Designing a minibinder for an RlpA-like protein

The binder covers a patch of strands and loops, with a helix at one edge, on an RlpA-like double-psi beta-barrel domain-containing protein from Suillineae. It is a 75-residue minibinder that meets this surface with two helices and the loop between them. All structures and effects on binding described here are computed, from a model's assessment of the predicted interface, and none is measured.

Target sequence: MYSLTTAFITLCAILPTTLATPTQPNGTVTTALERRITYTGEGTWYDNAITAGACGYQDSTSEATVAISTSLYGSGGYCDRYIQVTNTNTGQSATGLTRDECPFCDTYDLDMSPGLFEQLGTLSDGEIPISWQFI

Starting binder: MRTTVTVDGKEYEVESDEDGNSIVVRLNGVEIPISEEDRAFVREAFARFAKSKKFKVDNVPKSQLRFFVRRVLRA

Backbone model:
Amino acid sequence: MYSLTTAFITLCAILPTTLATPTQPNGTVTTALERRITYTGEGTWYDNAITAGACGYQDSTSEATVAISTSLYGSGGYCDRYIQVTNTNTGQSATGLTRDECPFCDTYDLDMSPGLFEQLGTLSDGEIPISWQFI
Amino acid sequence: MRTTVTVDGKEYEVESDEDGNSIVVRLNGVEIPISEEDRAFVREAFARFAKSKKFKVDNVPKSQLRFFVRRVLRA
Repeated sequence: MYSLTTAFITLCAILPTTLATPTQPNGTVTTALERRITYTGEGTWYDNAITAGACGYQDSTSEATVAISTSLYGSGGYCDRYIQVTNTNTGQSATGLTRDECPFCDTYDLDMSPGLFEQLGTLSDGEIPISWQFI
Repeated sequence: MRTTVTVDGKEYEVESDEDGNSIVVRLNGVEIPISEEDRAFVREAFARFAKSKKFKVDNVPKSQLRFFVRRVLRA
């Protein structure tokens, strides 16, 4: 009696992807060195939903997104990166996604969506001291 | 554009043409000097806004104008 059930295992393995939810929009890997660097600067917020961001996405104000300086944006590959941001006055932290360019920012200043900023303070604070790192 | 931003409890008036060439910052009606380095910075920033966001100059976020005023005050 010959069973070919072993051959079916191989056939099942060849149909990998019908509709998988993408795990990440960002194809760029944060290196161990980048994770070691903590940047400091000032954080503010803006109405990020007025126009699509420089990275090409139309994000809502409730999404935790951030605009980074032209210096960082123009170095390629800093779109779609996750960062951990900390309000250094309070110790509150949140995760943001880089989605836009801030031409008026100093290198390590951040301009945040309201949804990100509200995790770190109140919008009436206007501007908060921050530290942050790629994750 | 012409708008106001608050930095460290003081209200600054910011006024500019569409290209940043005529940028002026005032405190209580008095112009604050802007270095040539900062004038070049603001022209580049306006050019980046125009190119990447397709936006009217009066829509520059106040948060970002606040950063510029801090830069001018540190010069």

Each trial alters the best design so far, called the reference, and is compared with it. The starting binder is the first reference, and all changes are to binder residues.

1. Q: What do F49→L in helix 1 and V72→I in helix 2 do? A: They are predicted to leave binding about the same. F49 rests against the target's P103 and F104, whereas the smaller leucine reaches only P103. Position 72 has no lasting contact either way. Binder Q64 also loses its hydrogen bond to target D111, at little apparent cost. The reference stays.

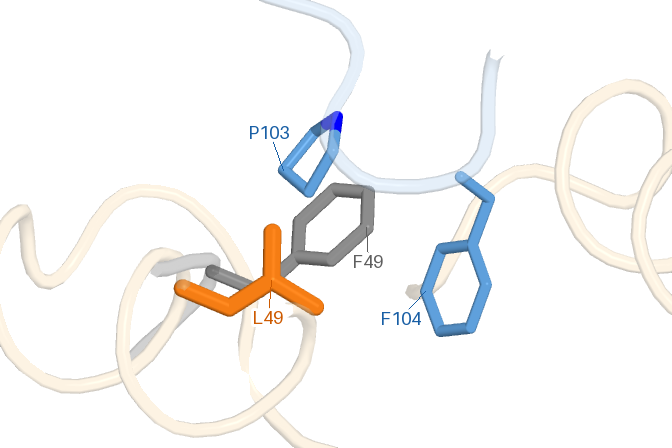
F49→L beside target P103 and F104, with the old side chain gray, the new one orange and target residues blue. In every panel, a dashed line is a polar contact in that particular model; a bond that most other predictions lack is treated as absent in the text.

2. Q: What follows from K53→P in the loop and R70→K in helix 2? A: The pair is predicted to strengthen binding greatly. K53 only grazes target T51, and proline makes no stable contact. R70 forms a salt bridge with target E127, while lysine bridges to E42 as well. The added charge pairing may help, as may a stiffer loop, but the trial cannot separate them. Both changes enter the reference.

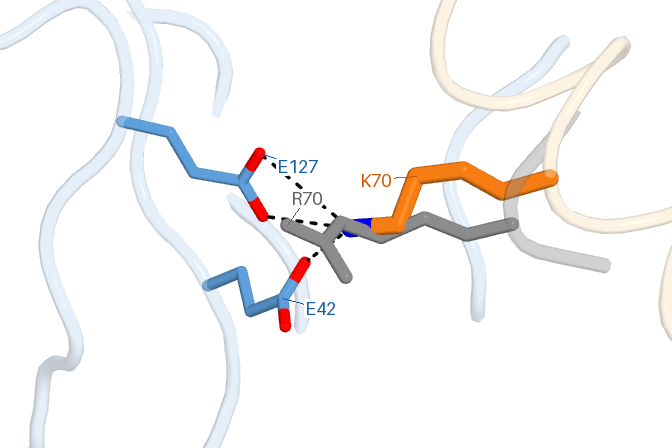
R70→K with target E42 and E127.

3. Q: How does helix 1 take F41→L and A45→Y? A: Together they are predicted to weaken binding sharply. Leucine hardly reaches target F104, against which F41 packs. Tyrosine meets target P103 and F104 as alanine does, but with far more bulk. Some contacts form elsewhere, yet binder F46 leaves target F104, and binder R48 leaves target T70 and G74. Either change might be unseating the helix, and neither is kept.

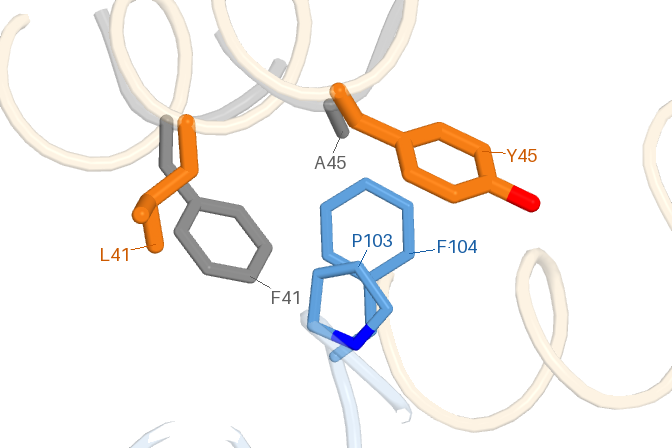
A45→Y and F41→L near target P103 and F104, with the old binder laid onto the new pose.

4. Q: What is the effect of A50→K in helix 1? A: It is predicted to strengthen binding. Neither side chain holds a contact with the target, so the contacts do not explain the gain. An extra positive charge may suit this acidic surface from a distance. K50 is carried forward.

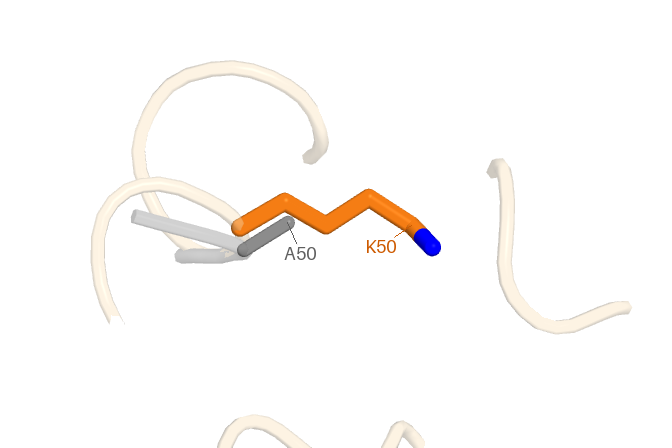
A50→K, with no target residue close enough to be drawn.

5. Q: What happens with V42→A in helix 1 and F67→R in helix 2? A: Binding is predicted to strengthen. Binder position 42 only brushes target F104 before and after. F67 lies against target T44, F104, C105 and D109. Arginine keeps most of that packing and adds salt bridges to target E42 and D109, with hydrogen bonds to T44 and the backbone of E42 and L110. Binder R74 loses its salt bridge to target D106. Arginine's fit to this polar, acidic patch is the likelier cause, though it is not tested alone. The reference takes both changes.

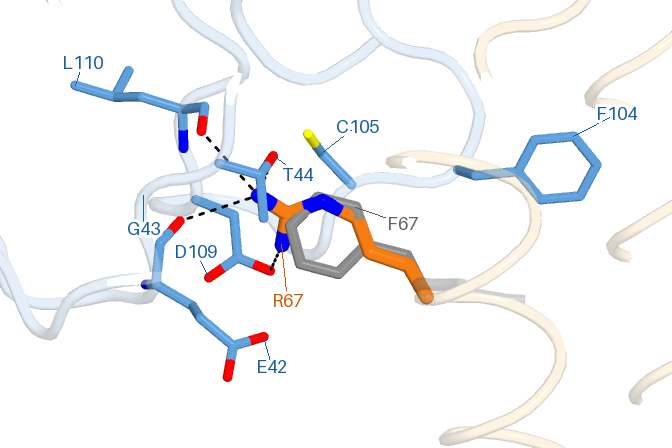
F67→R among target E42, T44, F104, C105, D109 and L110.

6. Q: What comes of N59→Y in the loop and F68→Y in helix 2? A: Predicted binding hardly moves. N59 touches target I50, and tyrosine extends to T51 too. Either ring at position 68 sits against target F104, which binder V60 now also meets. The new hydroxyls find no hydrogen-bond partner on the target, and the extra packing seems to add little. The reference is unchanged.

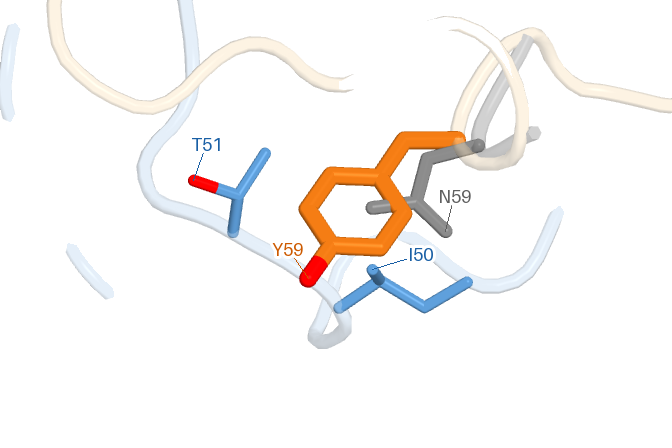
N59→Y next to target I50 and T51.

7. Q: How do F41→N and R48→L, both in helix 1, fare? A: They are predicted to weaken binding greatly. Asparagine still touches target F104 and adds a hydrogen bond to the backbone of P103. Leucine stays against target E101 and P103, but loses arginine's salt bridge to E101, its hydrogen bond to the G74 backbone and its contact with T70. Binder F46 also parts from target F104. Losing arginine's charge and reach is a plausible cause, although the missing ring may contribute. Both changes are dropped.

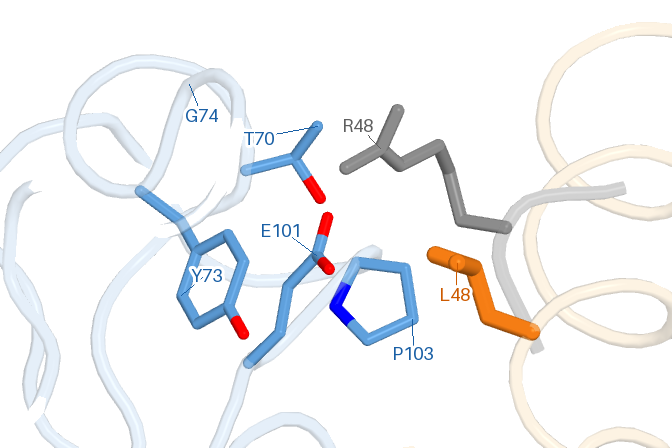
R48→L with target T70, Y73, G74, E101 and P103.

8. Q: What does Q64→M in helix 2 do? A: This change is predicted to weaken binding severely. Glutamine packs against target C102 and F104 while hydrogen bonding to D111 and the F104 backbone. Methionine retains the packing and adds target P103, but makes none of those bonds. The amide therefore seems to supply something that a nonpolar chain of similar length cannot. Q64 stays.

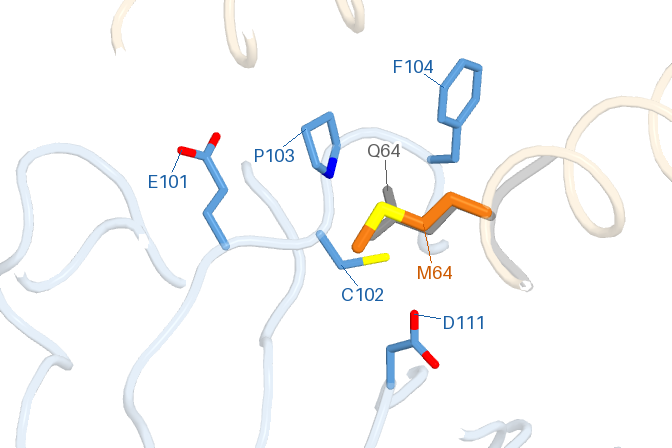
Q64→M amid target E101, C102, P103, F104 and D111.

9. Q: What about D58→S in the loop with R67→N in helix 2? A: The combination is predicted to weaken binding. Position 58 has no lasting hold on the target in either form. The short, neutral asparagine trades arginine's network around target E42, T44, D109 and L110 for a hydrogen bond to the F104 backbone. Binder K70 also loses its salt bridge to target E42. That exchange probably accounts for the decline, and the reference stands.

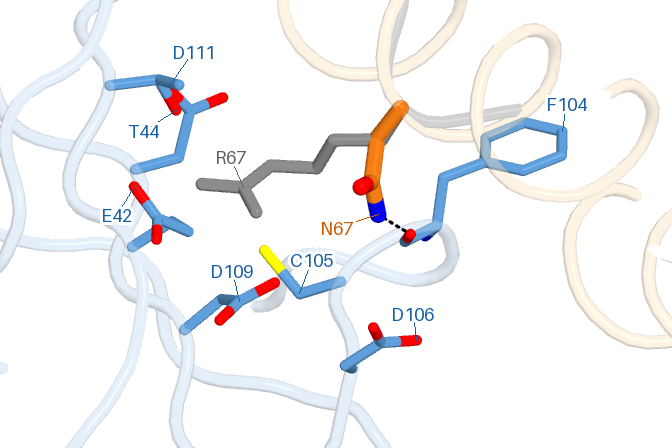
R67→N near target E42, T44, F104, C105 and D109.

10. Q: How does F41→Y in helix 1 affect the design? A: It is predicted to leave binding much as it is. The ring still lies against target F104, and tyrosine adds a hydrogen bond to that residue's backbone. The bond may only repay the cost of taking the hydroxyl out of water. The reference keeps F41.

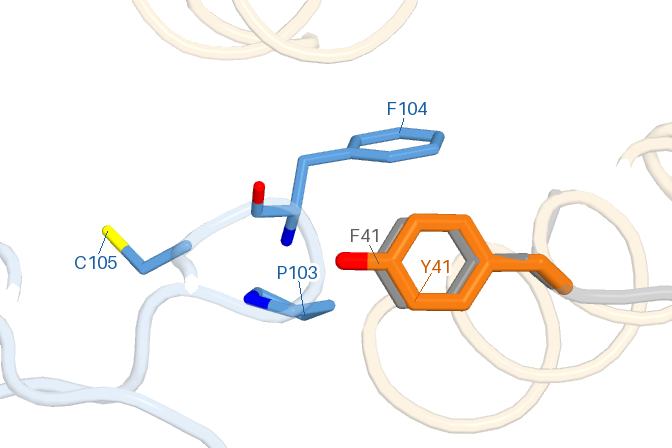
F41→Y beside target P103, F104 and C105.

11. Q: What results from S63→A in helix 2? A: Binding is predicted to weaken. Serine hydrogen bonds to target D111 and the backbone of W45, while alanine simply rests on target T44. Since the change removes only a hydroxyl, the lost bonds are the likely reason. It is not kept.

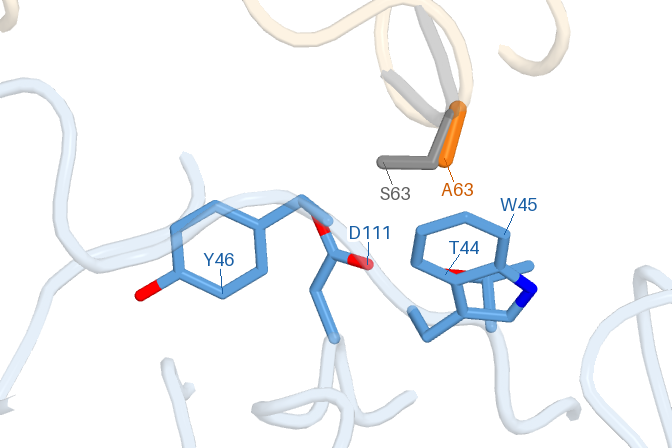
S63→A with target T44, W45, Y46 and D111.

12. Q: What does S63→T do at the same site? A: Threonine is predicted to weaken binding greatly. It keeps the hydrogen bond to target D111 and touches T44, but loses the bond to the W45 backbone. Its branched side chain may hold the hydroxyl less favorably, though the contacts do not explain why it fares worse than alanine. Serine remains.

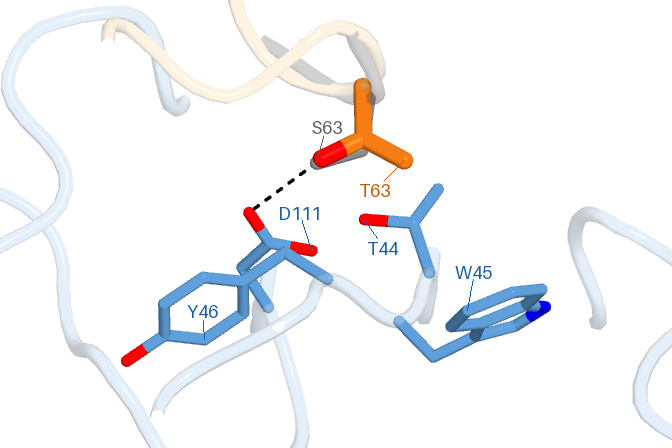
S63→T with target T44, W45, Y46 and D111.

13. Q: What is the outcome of F49→Y in helix 1 with S63→N in helix 2? A: These changes are predicted to weaken binding. Tyrosine preserves the packing on target P103 and F104. Asparagine touches target T44 and keeps the bond to the W45 backbone, but not to D111. Binder Q64 loses its bond to the target's F104 backbone, and binder R67 its salt bridge to target E42. Disturbed polar contacts along helix 2 may be responsible, but tyrosine cannot be ruled out. Neither change is kept.

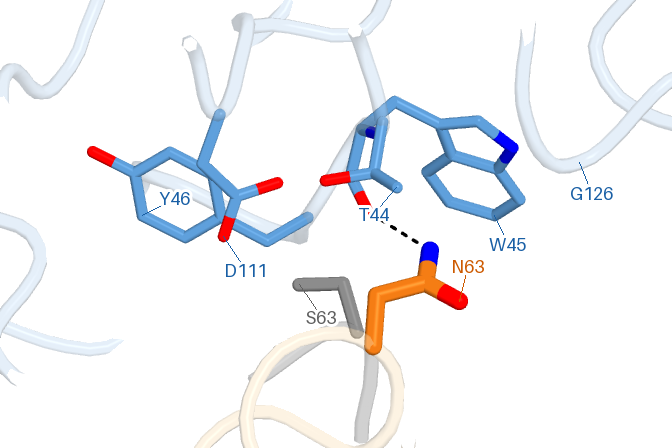
S63→N near target T44, W45, Y46, D111 and G126.

14. Q: How does the design respond to S63→M? A: Binding is predicted to weaken by a wide margin. Methionine lies against target T44 and G126 and gives up serine's hydrogen bonds. Binder R67 loses its salt bridge to target E42, while binder R74 gains one to target D106. The new contacts apparently fail to make up for the old, so the reference holds.

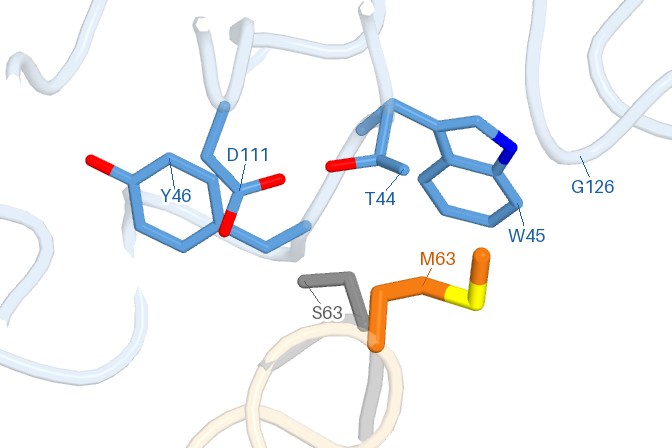
S63→M near target T44, W45, Y46, D111 and G126.

15. Q: What follows from F68→W in helix 2? A: No real change in binding is predicted. Tryptophan meets target F104 just as phenylalanine does. Binder V60 and L65 also reach that residue, and binder R71 pairs with target D106. The site seems to accept a larger ring without rewarding it, and F68 stays.

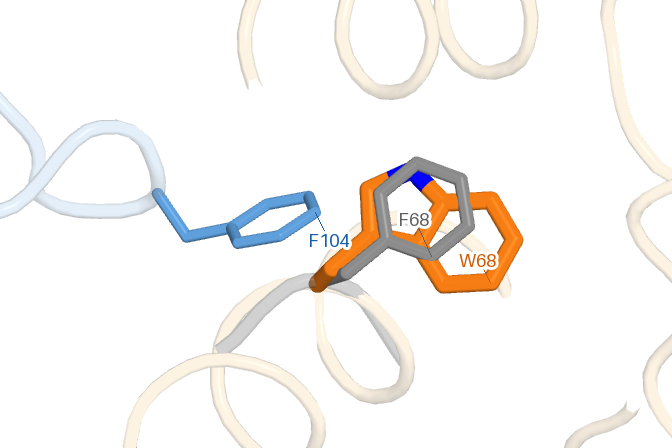
F68→W against target F104.

16. Q: What do F49→W in helix 1 and R66→H in helix 2 do together? A: They are predicted to weaken binding. Tryptophan still covers target P103 and F104, while the mostly neutral histidine replaces a salt bridge to target E127 with a hydrogen bond. Binder R67 and K70 lose their salt bridges to target E42, and binder F46 leaves target F104. Lost charge, added bulk or both could be the cause. The pair is set aside.

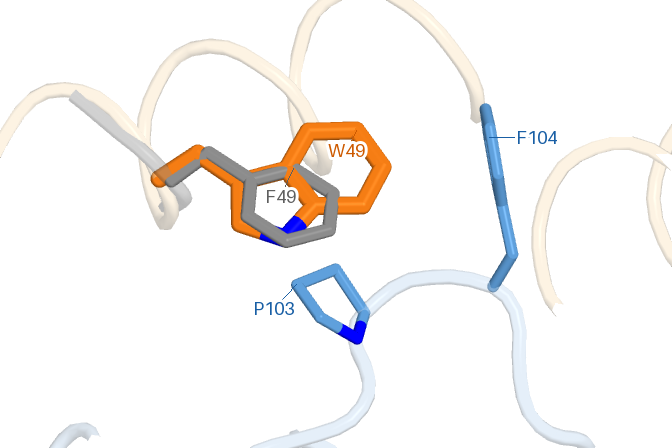
F49→W beside target P103 and F104.

17. Q: How do F41→D in helix 1 and N59→V in the loop fare? A: This pair is predicted to weaken binding. Valine touches target I50 as asparagine does, but aspartate scarcely reaches target F104. Binder R66 loses its salt bridge to target E127, although binder R71 gains one to target D106. Swapping a ring for a negative charge near an acidic surface is the more probable cause. The reference stays.

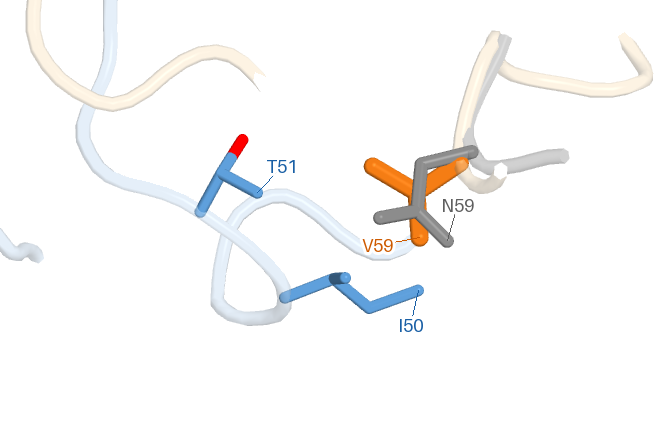
N59→V next to target I50 and T51.

18. Q: What happens with F41→A and R48→M in helix 1? A: They are predicted to weaken binding sharply. Alanine retains only a trace of the contact with target F104. Methionine lies along target E101 and P103 without arginine's salt bridge or its reach to T70 and G74. Binder F46 and Q64 also stop packing against target F104. As in trial 7, positions 41 and 48 change together, so their shares are unknown. Neither change is kept.

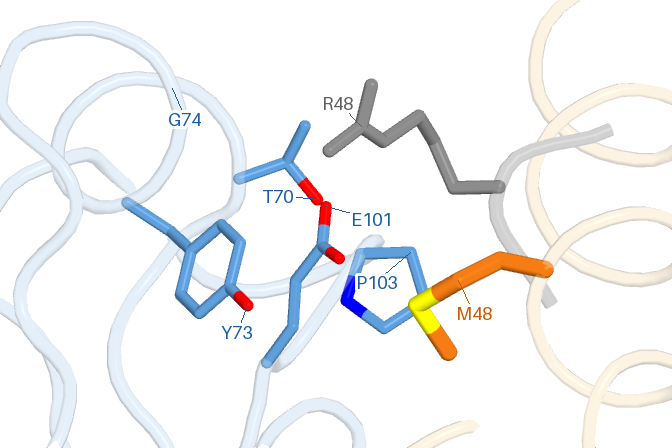
R48→M with target T70, Y73, G74, E101 and P103.

19. Q: What comes of S63→L and R74→K in helix 2? A: Binding is predicted to stay about level. Leucine exchanges serine's hydrogen bonds for packing against target T44, W45 and G126, and lysine drops a marginal contact with target D106. Binder V60 and L65 reach target F104, while binder R67 and K70 lose their salt bridges to target E42. The added packing may compensate in a way methionine's does not, though R74→K could also play a part. The reference is unchanged.

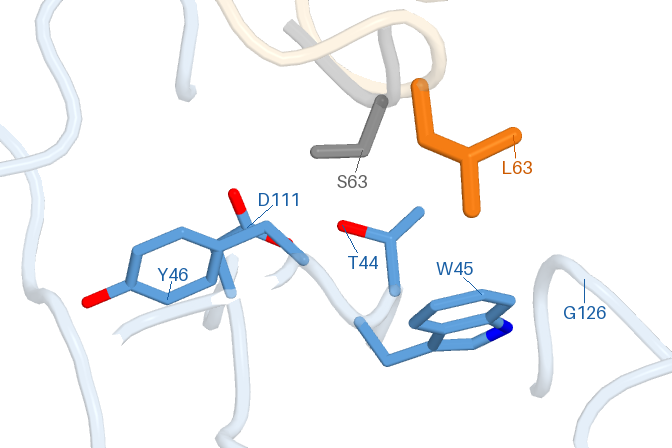
S63→L near target T44, W45, Y46, D111 and G126.

The best design overall is the reference set in trial 5. It carries V42→A, A50→K, K53→P, F67→R and R70→K, which together are predicted to strengthen binding greatly over the start, and its interface is modelled with confidence.

Final binder: MRTTVTVDGKEYEVESDEDGNSIVVRLNGVEIPISEEDRAFAREAFARFKKSPKFKVDNVPKSQLRRFVKRVLRA

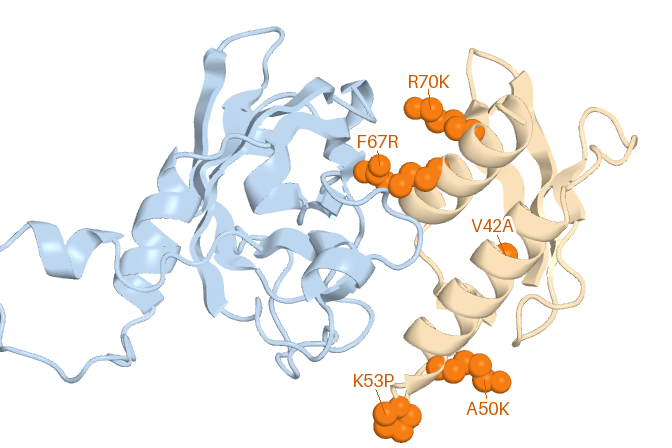
The whole final complex, with the target pale blue, the binder pale orange and side chains that differ from the start as orange spheres.

The predictions favor a binder that surrounds the target's P103 and F104 with nonpolar side chains, here F41, A45, F46, F49 and F68. An aromatic ring appears to suit binder position 41, and position 68 accepts any of the rings tried. Leucine is tolerated at 49. Designs with bulkier residues at 45 or 49, or without a ring at 41, fare worse, though each also carries a second change.

Around that core, the predictions favor long, positive side chains facing the target's acids: binder R48 toward E101, R67 toward E42 and D109, R66 toward E127, and K70 toward E42 and E127. Binder K50 helps without a direct contact. Designs that make 48, 66 or 67 neutral lose ground, again alongside other changes.

Near target D111 and the backbone of W45 and F104, the predictions favor the hydrogen bonds of binder S63 and Q64. They argue against methionine at either position, against alanine or threonine at 63, and less certainly against asparagine there. Leucine at 63, paired with R74→K, is the only replacement for serine that holds level, and it brings no predicted gain.